# Substitutions in a nanobody designed against a nucleotidyl transferase domain

The surface covered by the nanobody (VHH) comprised the target's N-terminal segment, one face of the helix that follows it, and a loop from later in the chain. The target was a polymerase nucleotidyl transferase domain-containing protein from Candidatus Peregrinibacteria. All structures, and every gain, loss or neutral effect described here, were estimated by computation rather than measured.

Target sequence: MSGMTLTKRNGIKIAREFKLAVSGAGLPVIGVYLFGSLAKGKVHRWSDVDIAVVYRPFGADRLSESRIIRKRRNRFDVPMDIVCLRAEDMKNDWLGIAREVKQNGIAV

Starting nanobody, numbered sequentially along the chain: EVQLVESGGGLVQAGGSLGLSCSASGLTFSDNSYGWYRQAPGKQREFVARILIFGIEVYADTVKGRFTISRDNAKNTVYLQMNSLKPEDTAVYYCSSRRGLGRPYWGQGTLVTVSS

Co-folded model of the target and the binder:
Amino acid sequence: MSGMTLTKRNGIKIAREFKLAVSGAGLPVIGVYLFGSLAKGKVHRWSDVDIAVVYRPFGADRLSESRIIRKRRNRFDVPMDIVCLRAEDMKNDWLGIAREVKQNGIAV
Amino acid sequence: EVQLVESGGGLVQAGGSLGLSCSASGLTFSDNSYGWYRQAPGKQREFVARILIFGIEVYADTVKGRFTISRDNAKNTVYLQMNSLKPEDTAVYYCSSRRGLGRPYWGQGTLVTVSS
């Protein structure tokens, strides 16, 4: 895998496919965002594809919900970092990752 | 047993074109991503192109615009169309397959020689 570098365009396509995977599993997804270095156009061969999933609660707790959502990446052939945010987390001004997604994320 | 068999290599003049094929067996073809790598004498194996799961194509800068990777799920075959060939494209070309982030499998290679 040495020498392969993903682009912002590749990251957007991958995030879109991940949105299809989580939605196709019937999960209550409000939005999916590409963020991090690929969204900023900072191409890096070490970079995971950073994806945020905003969702409505459906399980016992955030940990169990995050496990279910992250499991949808099993078919993907690139390293992915999946951040799972309940809709209420997007309103939390003290949550830095929610701010990053709002400010720099690309909705797919 | 997973097997990847490359074919289509040969001698071609600079500026010419050549199509490579990679026949895959012993795996679920549509569940894998596929790539082409090449190794010139005395050099390390280098990335050429990869077709990710769901059809996303990635190319090395040195081949972008000249080479096209594709796959045919019905034939369990991956292709590399090489156009505008240069002598520096001379190498043994290897097909690779990978499921998810697992260990890659490799073919035995096919030699491409581009003469000036």

In the starting model, binder residues F47, R50, L52 and V58 gathered around target M4, while I56 rested on N10, K13 and I14 of the target helix. Binder F54 bridged that helix and the loop spanning target R75 to P79. Within the loop, D77 formed hydrogen bonds with binder S33, I53 and R98. Each new design was built on the best design so far and compared with it.

## 1. P104->L

P104->L in the binder was expected to leave affinity for the target essentially intact. This CDR3 proline had no consistent contact with the target, and leucine only grazed target M1, suggesting a position too peripheral for added hydrophobic surface to count. Proline was kept.

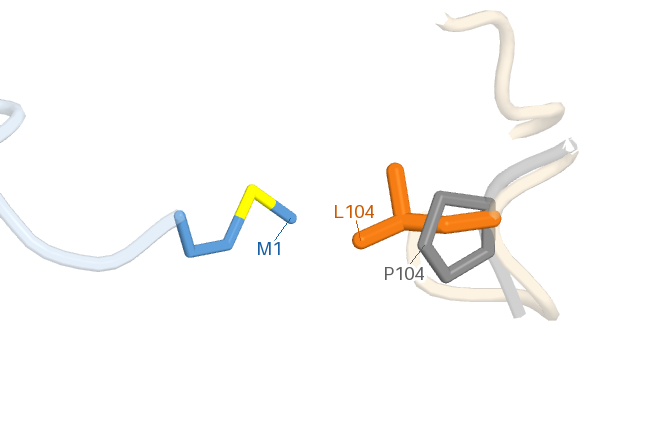
P104->L near target M1, with the old side chain in gray, the new one in orange and the target in blue. Throughout, dashed lines are the polar contacts of just the one model drawn; the discussion ignores those that don't recur across predictions.

## 2. E57->L

After E57->L, the predicted affinity for the target was higher. Glutamate and leucine at this CDR2 position both merely brushed target N10, so direct contacts did not explain the gain. Removing a charge, or favoring the local strand conformation, may have helped the neighboring binder residues I56 and V58 settle on the target. This became the best design so far.

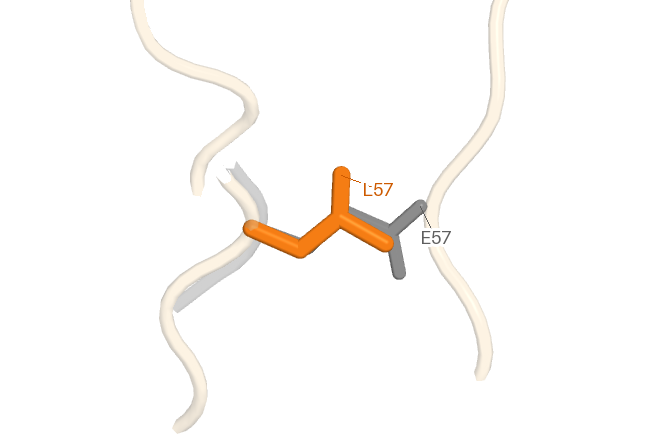
E57->L, with no target residue close enough to be drawn.

## 3. V58->I

The V58->I variant showed reduced binding in the prediction. In CDR2, valine lay against target M4 and L6, and isoleucine kept both while also reaching N10. However, binder R50 lost contact with target M1, and binder L52 with M4. The extra carbon may have nudged the target's N-terminal segment out of a snug fit. Valine was retained.

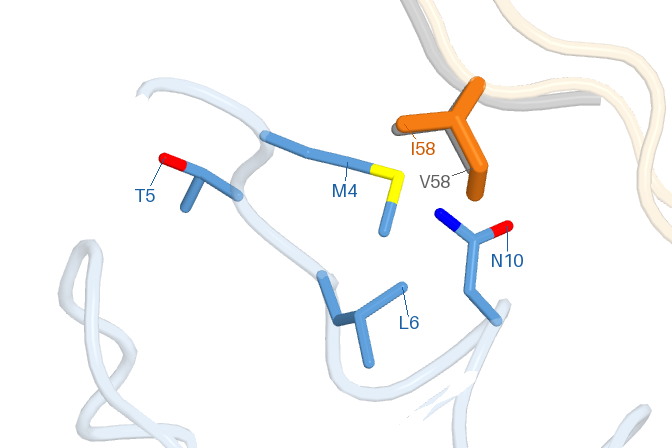
V58->I beside target M4, T5, L6 and N10.

## 4. S33->R

S33->R was expected to lower affinity sharply. The CDR1 serine sat against target D77 and formed a hydrogen bond with it, whereas the arginine variant yielded no reliable model of the complex. Although arginine complements aspartate in charge, it was probably too long for a space suited to serine. The substitution was discarded.

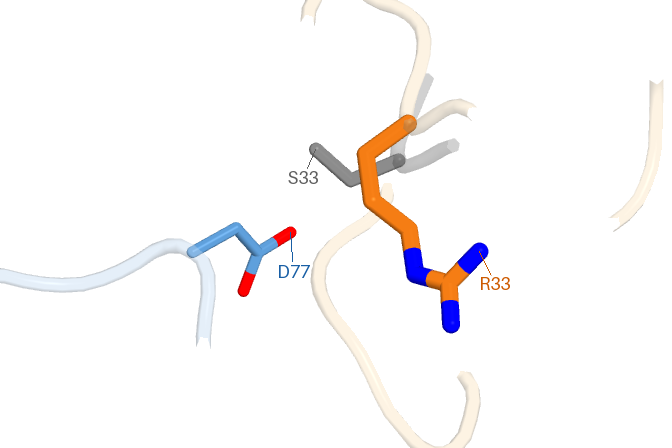
S33->R next to target D77.

## 5. F54->Y

After F54->Y, the computed affinity was lower. The CDR2 phenylalanine contacted target E17, R75 and F76. Tyrosine kept E17 and F76 but not R75, and neighboring binder I53 came away from target D77. The added hydroxyl may have shifted the ring, and the CDR2 tip with it. Phenylalanine stayed.

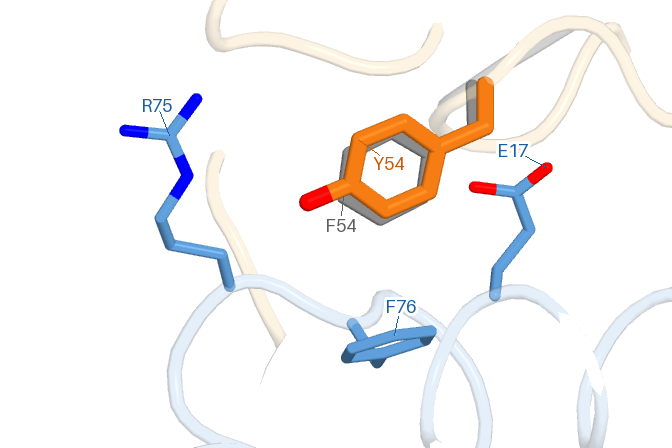
F54->Y among target E17, R75 and F76.

## 6. G100->W

The G100->W variant showed greatly reduced predicted binding. This CDR3 glycine skimmed target N74, R75, F76 and D77, but with tryptophan the binder could not be placed with confidence. The indole may have obstructed the close approach of the two loops, or CDR3 may have needed glycine's backbone freedom. Glycine was kept.

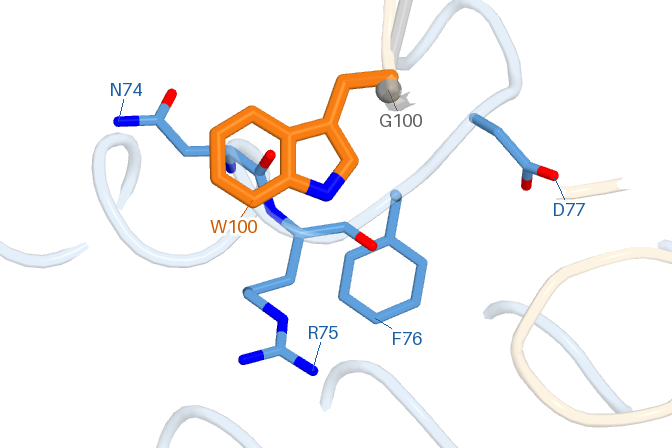
G100->W alongside target N74, R75, F76 and D77.

## 7. P104->A

P104->A was expected to leave affinity about the same. In the best design so far, this CDR3 proline lightly touched target M1, whereas alanine made no persistent contact. With both leucine and alanine tolerated, neither that touch nor proline's rigidity appeared important. The substitution was not carried forward.

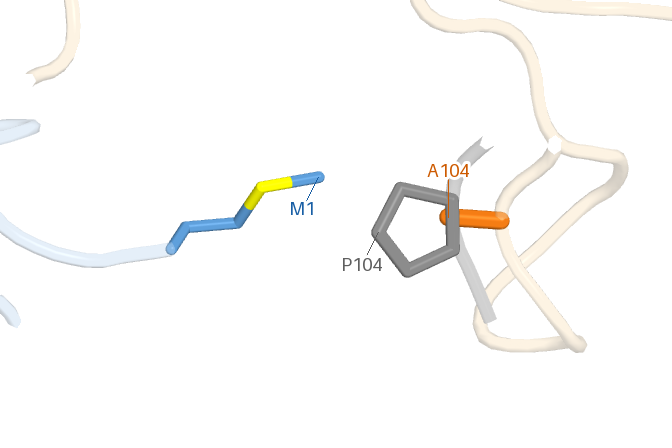
P104->A near target M1.

## 8. L101->M

After L101->M, the modelled affinity was essentially unchanged. Methionine covered target D77, V78 and P79, just as the CDR3 leucine had. Both side chains are nonpolar and similar in volume, which probably made them interchangeable against the valine and proline. Leucine remained in place.

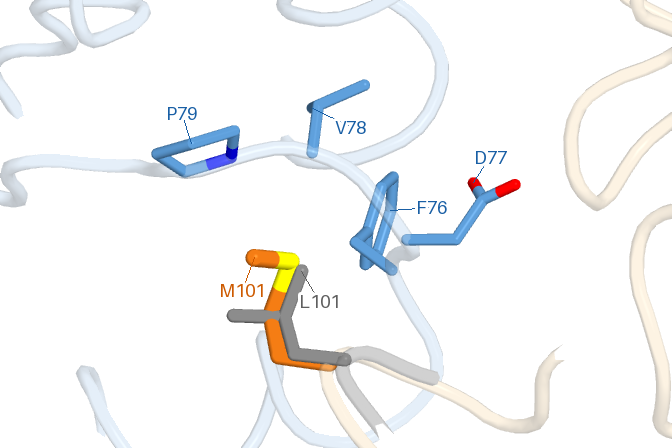
L101->M against target F76, D77, V78 and P79.

## 9. F54->I

The F54->I variant showed weaker predicted binding. Isoleucine preserved the contacts with target E17 and F76 and exchanged R75 for I14, while binder R50 and R98 both lost touch with target M1. Given the tyrosine result, the site seemed to prefer a flat, wholly nonpolar ring over either a branched chain or a hydroxylated ring. Isoleucine was not adopted.

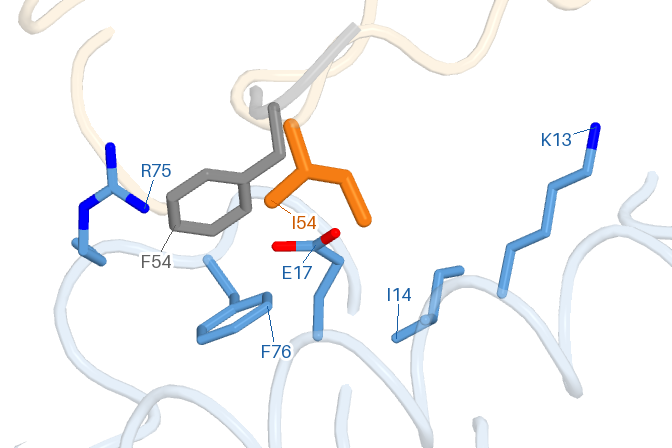
F54->I among target K13, I14, E17, R75 and F76.

## 10. S33->Y

S33->Y was expected to lower affinity substantially. Serine's hydrogen bond and close fit with target D77 gave way to a complex with no dependable arrangement. Tyrosine also offers a hydroxyl, but at the far end of a large ring. As with arginine, excess bulk was the likely problem, and serine was retained.

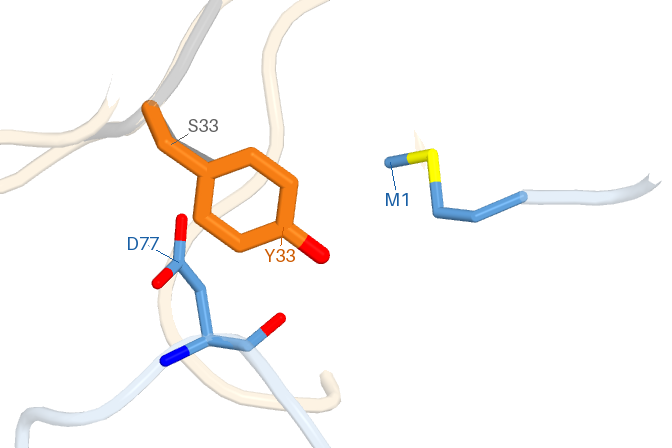
S33->Y near target M1 and D77, with the variant superimposed on the earlier design's pose.

## 11. L101->T

After L101->T, the predicted affinity was lower. Threonine still met target D77 and V78 but fell short of P79, and binder R50 and R98 lost their contacts with target M1. Since methionine had been tolerated, this position appeared to need a nonpolar side chain long enough to reach the proline. Leucine was kept.

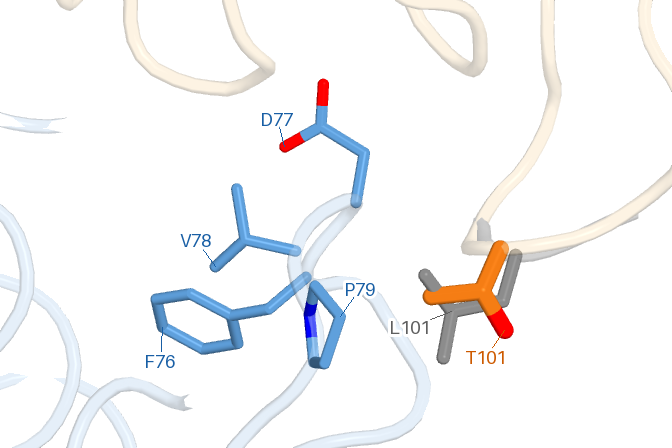
L101->T against target F76, D77, V78 and P79.

## 12. L52->D

The L52->D variant showed improved binding in the prediction. The CDR2 leucine had nestled against target M4, D77 and V78. Aspartate gave up this packing and placed a negative charge near D77, which would ordinarily be unfavorable. Binder I53 also lost its backbone hydrogen bond and packing with D77.

In exchange, binder R50 formed a salt bridge with target D77. One interpretation was that the new carboxylate helped orient R50, whose positive charge in turn eased the repulsion between the two acids. This design, carrying E57->L + L52->D, became the best design so far.

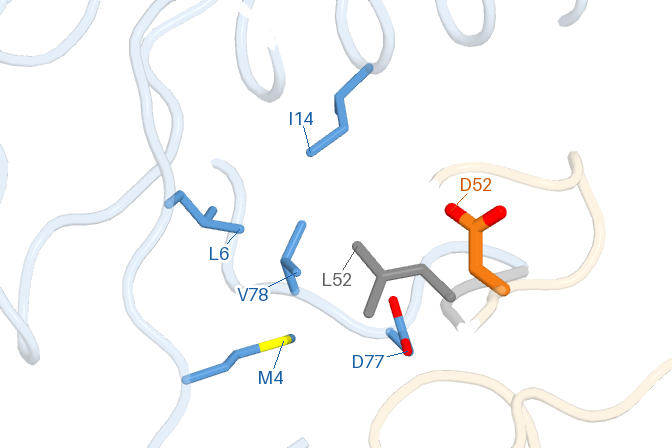
L52->D amid target M4, L6, I14, D77 and V78.

## 13. F54->I with D52 present

F54->I was now expected to lower affinity sharply. In this background phenylalanine rested on target E17 and F76, and isoleucine left no credible bound model. The penalty exceeded that in design 9, perhaps because CDR2 relied more on the ring once the L52 packing was gone. Phenylalanine was retained.

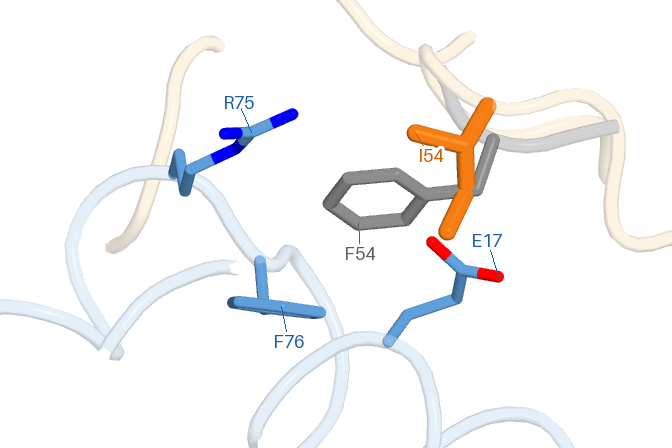
F54->I beside target E17, R75 and F76.

## 14. D52->N

After D52->N, the computed affinity was much lower. Asparagine removed the like-charge pairing with target D77 and only grazed that residue. Binder F47 gained a main-chain hydrogen bond with target S2, while binder R98 lost contact with target M1. These modest changes did not account for so large a drop. Because the two side chains are similar in size, the result suggested that the charge itself was useful, and aspartate stayed.

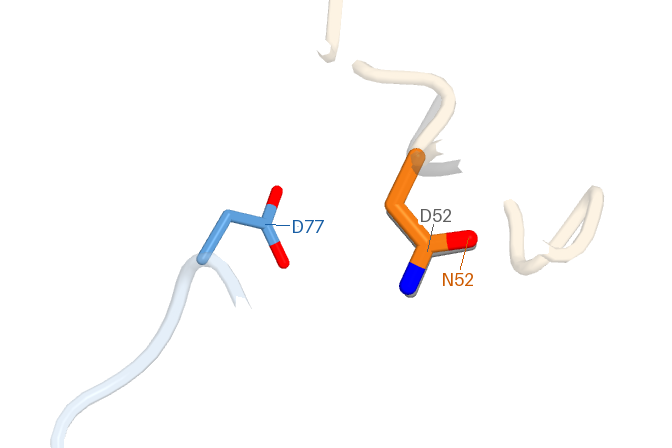
D52->N next to target D77.

## 15. F54->M

The F54->M variant showed far weaker predicted binding. Where phenylalanine had lain against target E17 and F76, methionine did not support a well-defined complex. A flexible nonpolar chain apparently could not stand in for the rigid aromatic face, and the substitution was dropped.

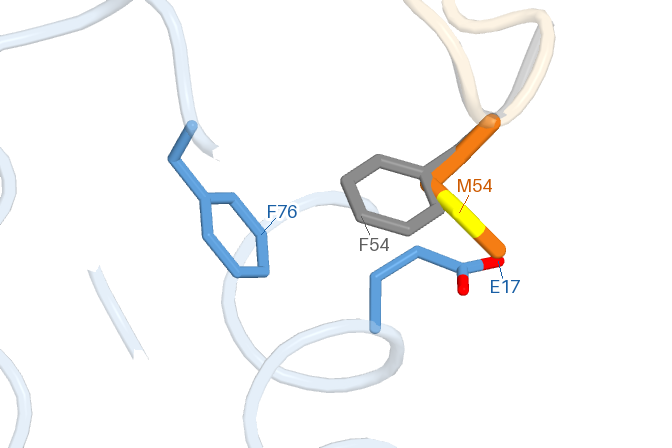
F54->M near target E17 and F76, with the variant overlaid on the earlier design's pose.

## 16. F54->Y with D52 present

F54->Y was expected to lower affinity greatly, more than it had in design 5. The fit against target E17 and F76 was replaced by an uncertain placement of the binder. Aromatic character alone thus seemed insufficient, possibly because the hydroxyl lacked room or was costly to bury. Phenylalanine was again kept.

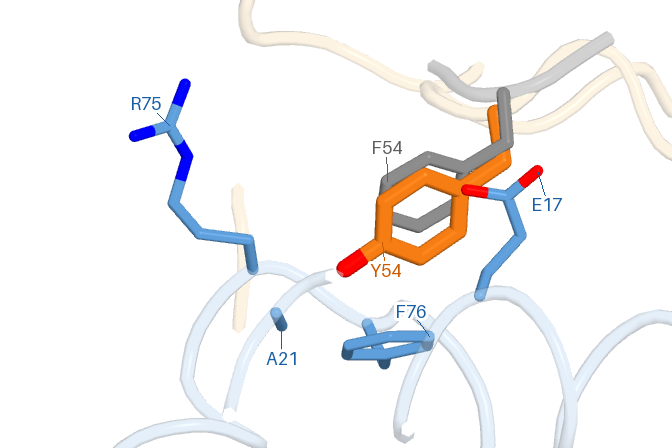
F54->Y near target E17, A21, R75 and F76, shown in the earlier design's pose.

## 17. D31->H

After D31->H, the predicted affinity was far lower. In the best design so far, this CDR1 aspartate formed a salt bridge with target R75, and the histidine variant gave no trustworthy complex. Histidine is larger and mostly neutral, so it presumably could not replace that charge pairing. Aspartate was retained.

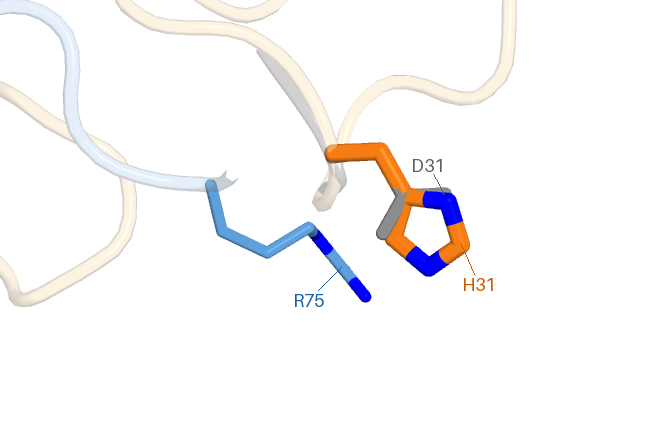
D31->H beside target R75, with the variant superimposed on the earlier design's pose.

## 18. R98->V

The R98->V variant showed severely reduced binding in the prediction. The CDR3 arginine had leaned on target M1 and donated a hydrogen bond to the backbone of target D77. With valine, no convincing bound arrangement emerged, plausibly because it has neither the reach nor a side-chain donor. Arginine stayed.

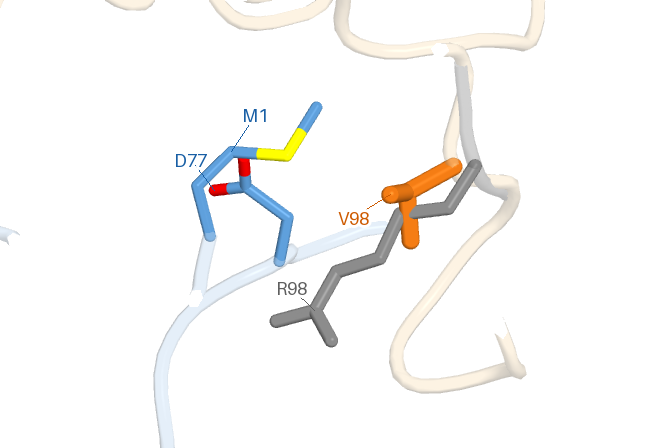
R98->V near target M1 and D77, shown in the earlier design's pose.

## 19. I53->D

I53->D was expected to lower affinity steeply. The CDR2 isoleucine rested against target R75, and the aspartate variant could not be positioned reliably. Despite the prospect of a salt bridge, the substitution removed nonpolar surface and added an acid near binder D31 and D52, and either effect could have been costly. It was not adopted.

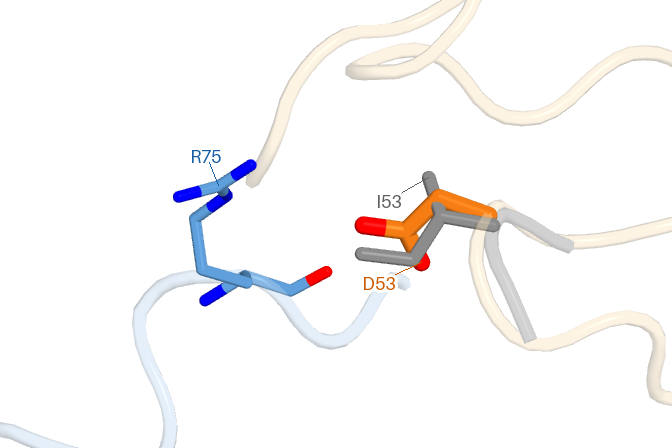
I53->D next to target R75, with the variant overlaid on the earlier design's pose.

## The final design and the target's preferences

The best design overall was design 12, carrying E57->L + L52->D. It was predicted to bind far better than the starting nanobody, and its interface was modelled with confidence.

Final sequence: EVQLVESGGGLVQAGGSLGLSCSASGLTFSDNSYGWYRQAPGKQREFVARIDIFGILVYADTVKGRFTISRDNAKNTVYLQMNSLKPEDTAVYYCSSRRGLGRPYWGQGTLVTVSS

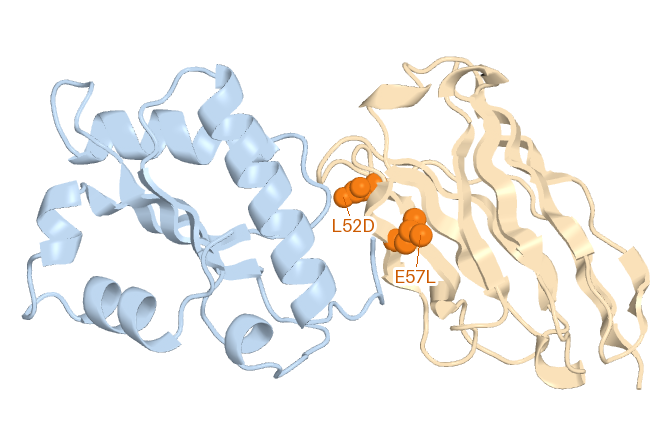
The whole final complex, with the target in pale blue, the binder in pale orange and side chains differing from the start as orange spheres.

The predictions favored a polar network centered on target D77: a small hydrogen-bonding serine at binder position 33, an arginine at 98 reaching the target backbone, and a salt bridge from binder R50, apparently supported by aspartate at 52. For target R75, they favored an acid at binder position 31 and nonpolar packing from 53.

Around this center, the models preferred closely fitted hydrophobic side chains: phenylalanine at binder position 54 against target E17 and F76, valine at 58 against M4, and leucine or methionine at 101 across V78 and P79. Leucine was preferred to glutamate at 57, whose backbone formed a hydrogen bond with target N10 in the final model. Binder F47, on target G3 and M4, and I56, on K13 and I14, also formed part of the interface but were never varied. Position 104 was indifferent to the changes tried.

The predictions disfavored bulky residues at binder positions 33 and 100, enlarging V58, shortening R98 or L101, neutralizing D31 or D52, and every replacement tried for F54. They also argued against adding a charge simply because the opposite one lay nearby, as with arginine at 33 or aspartate at 53.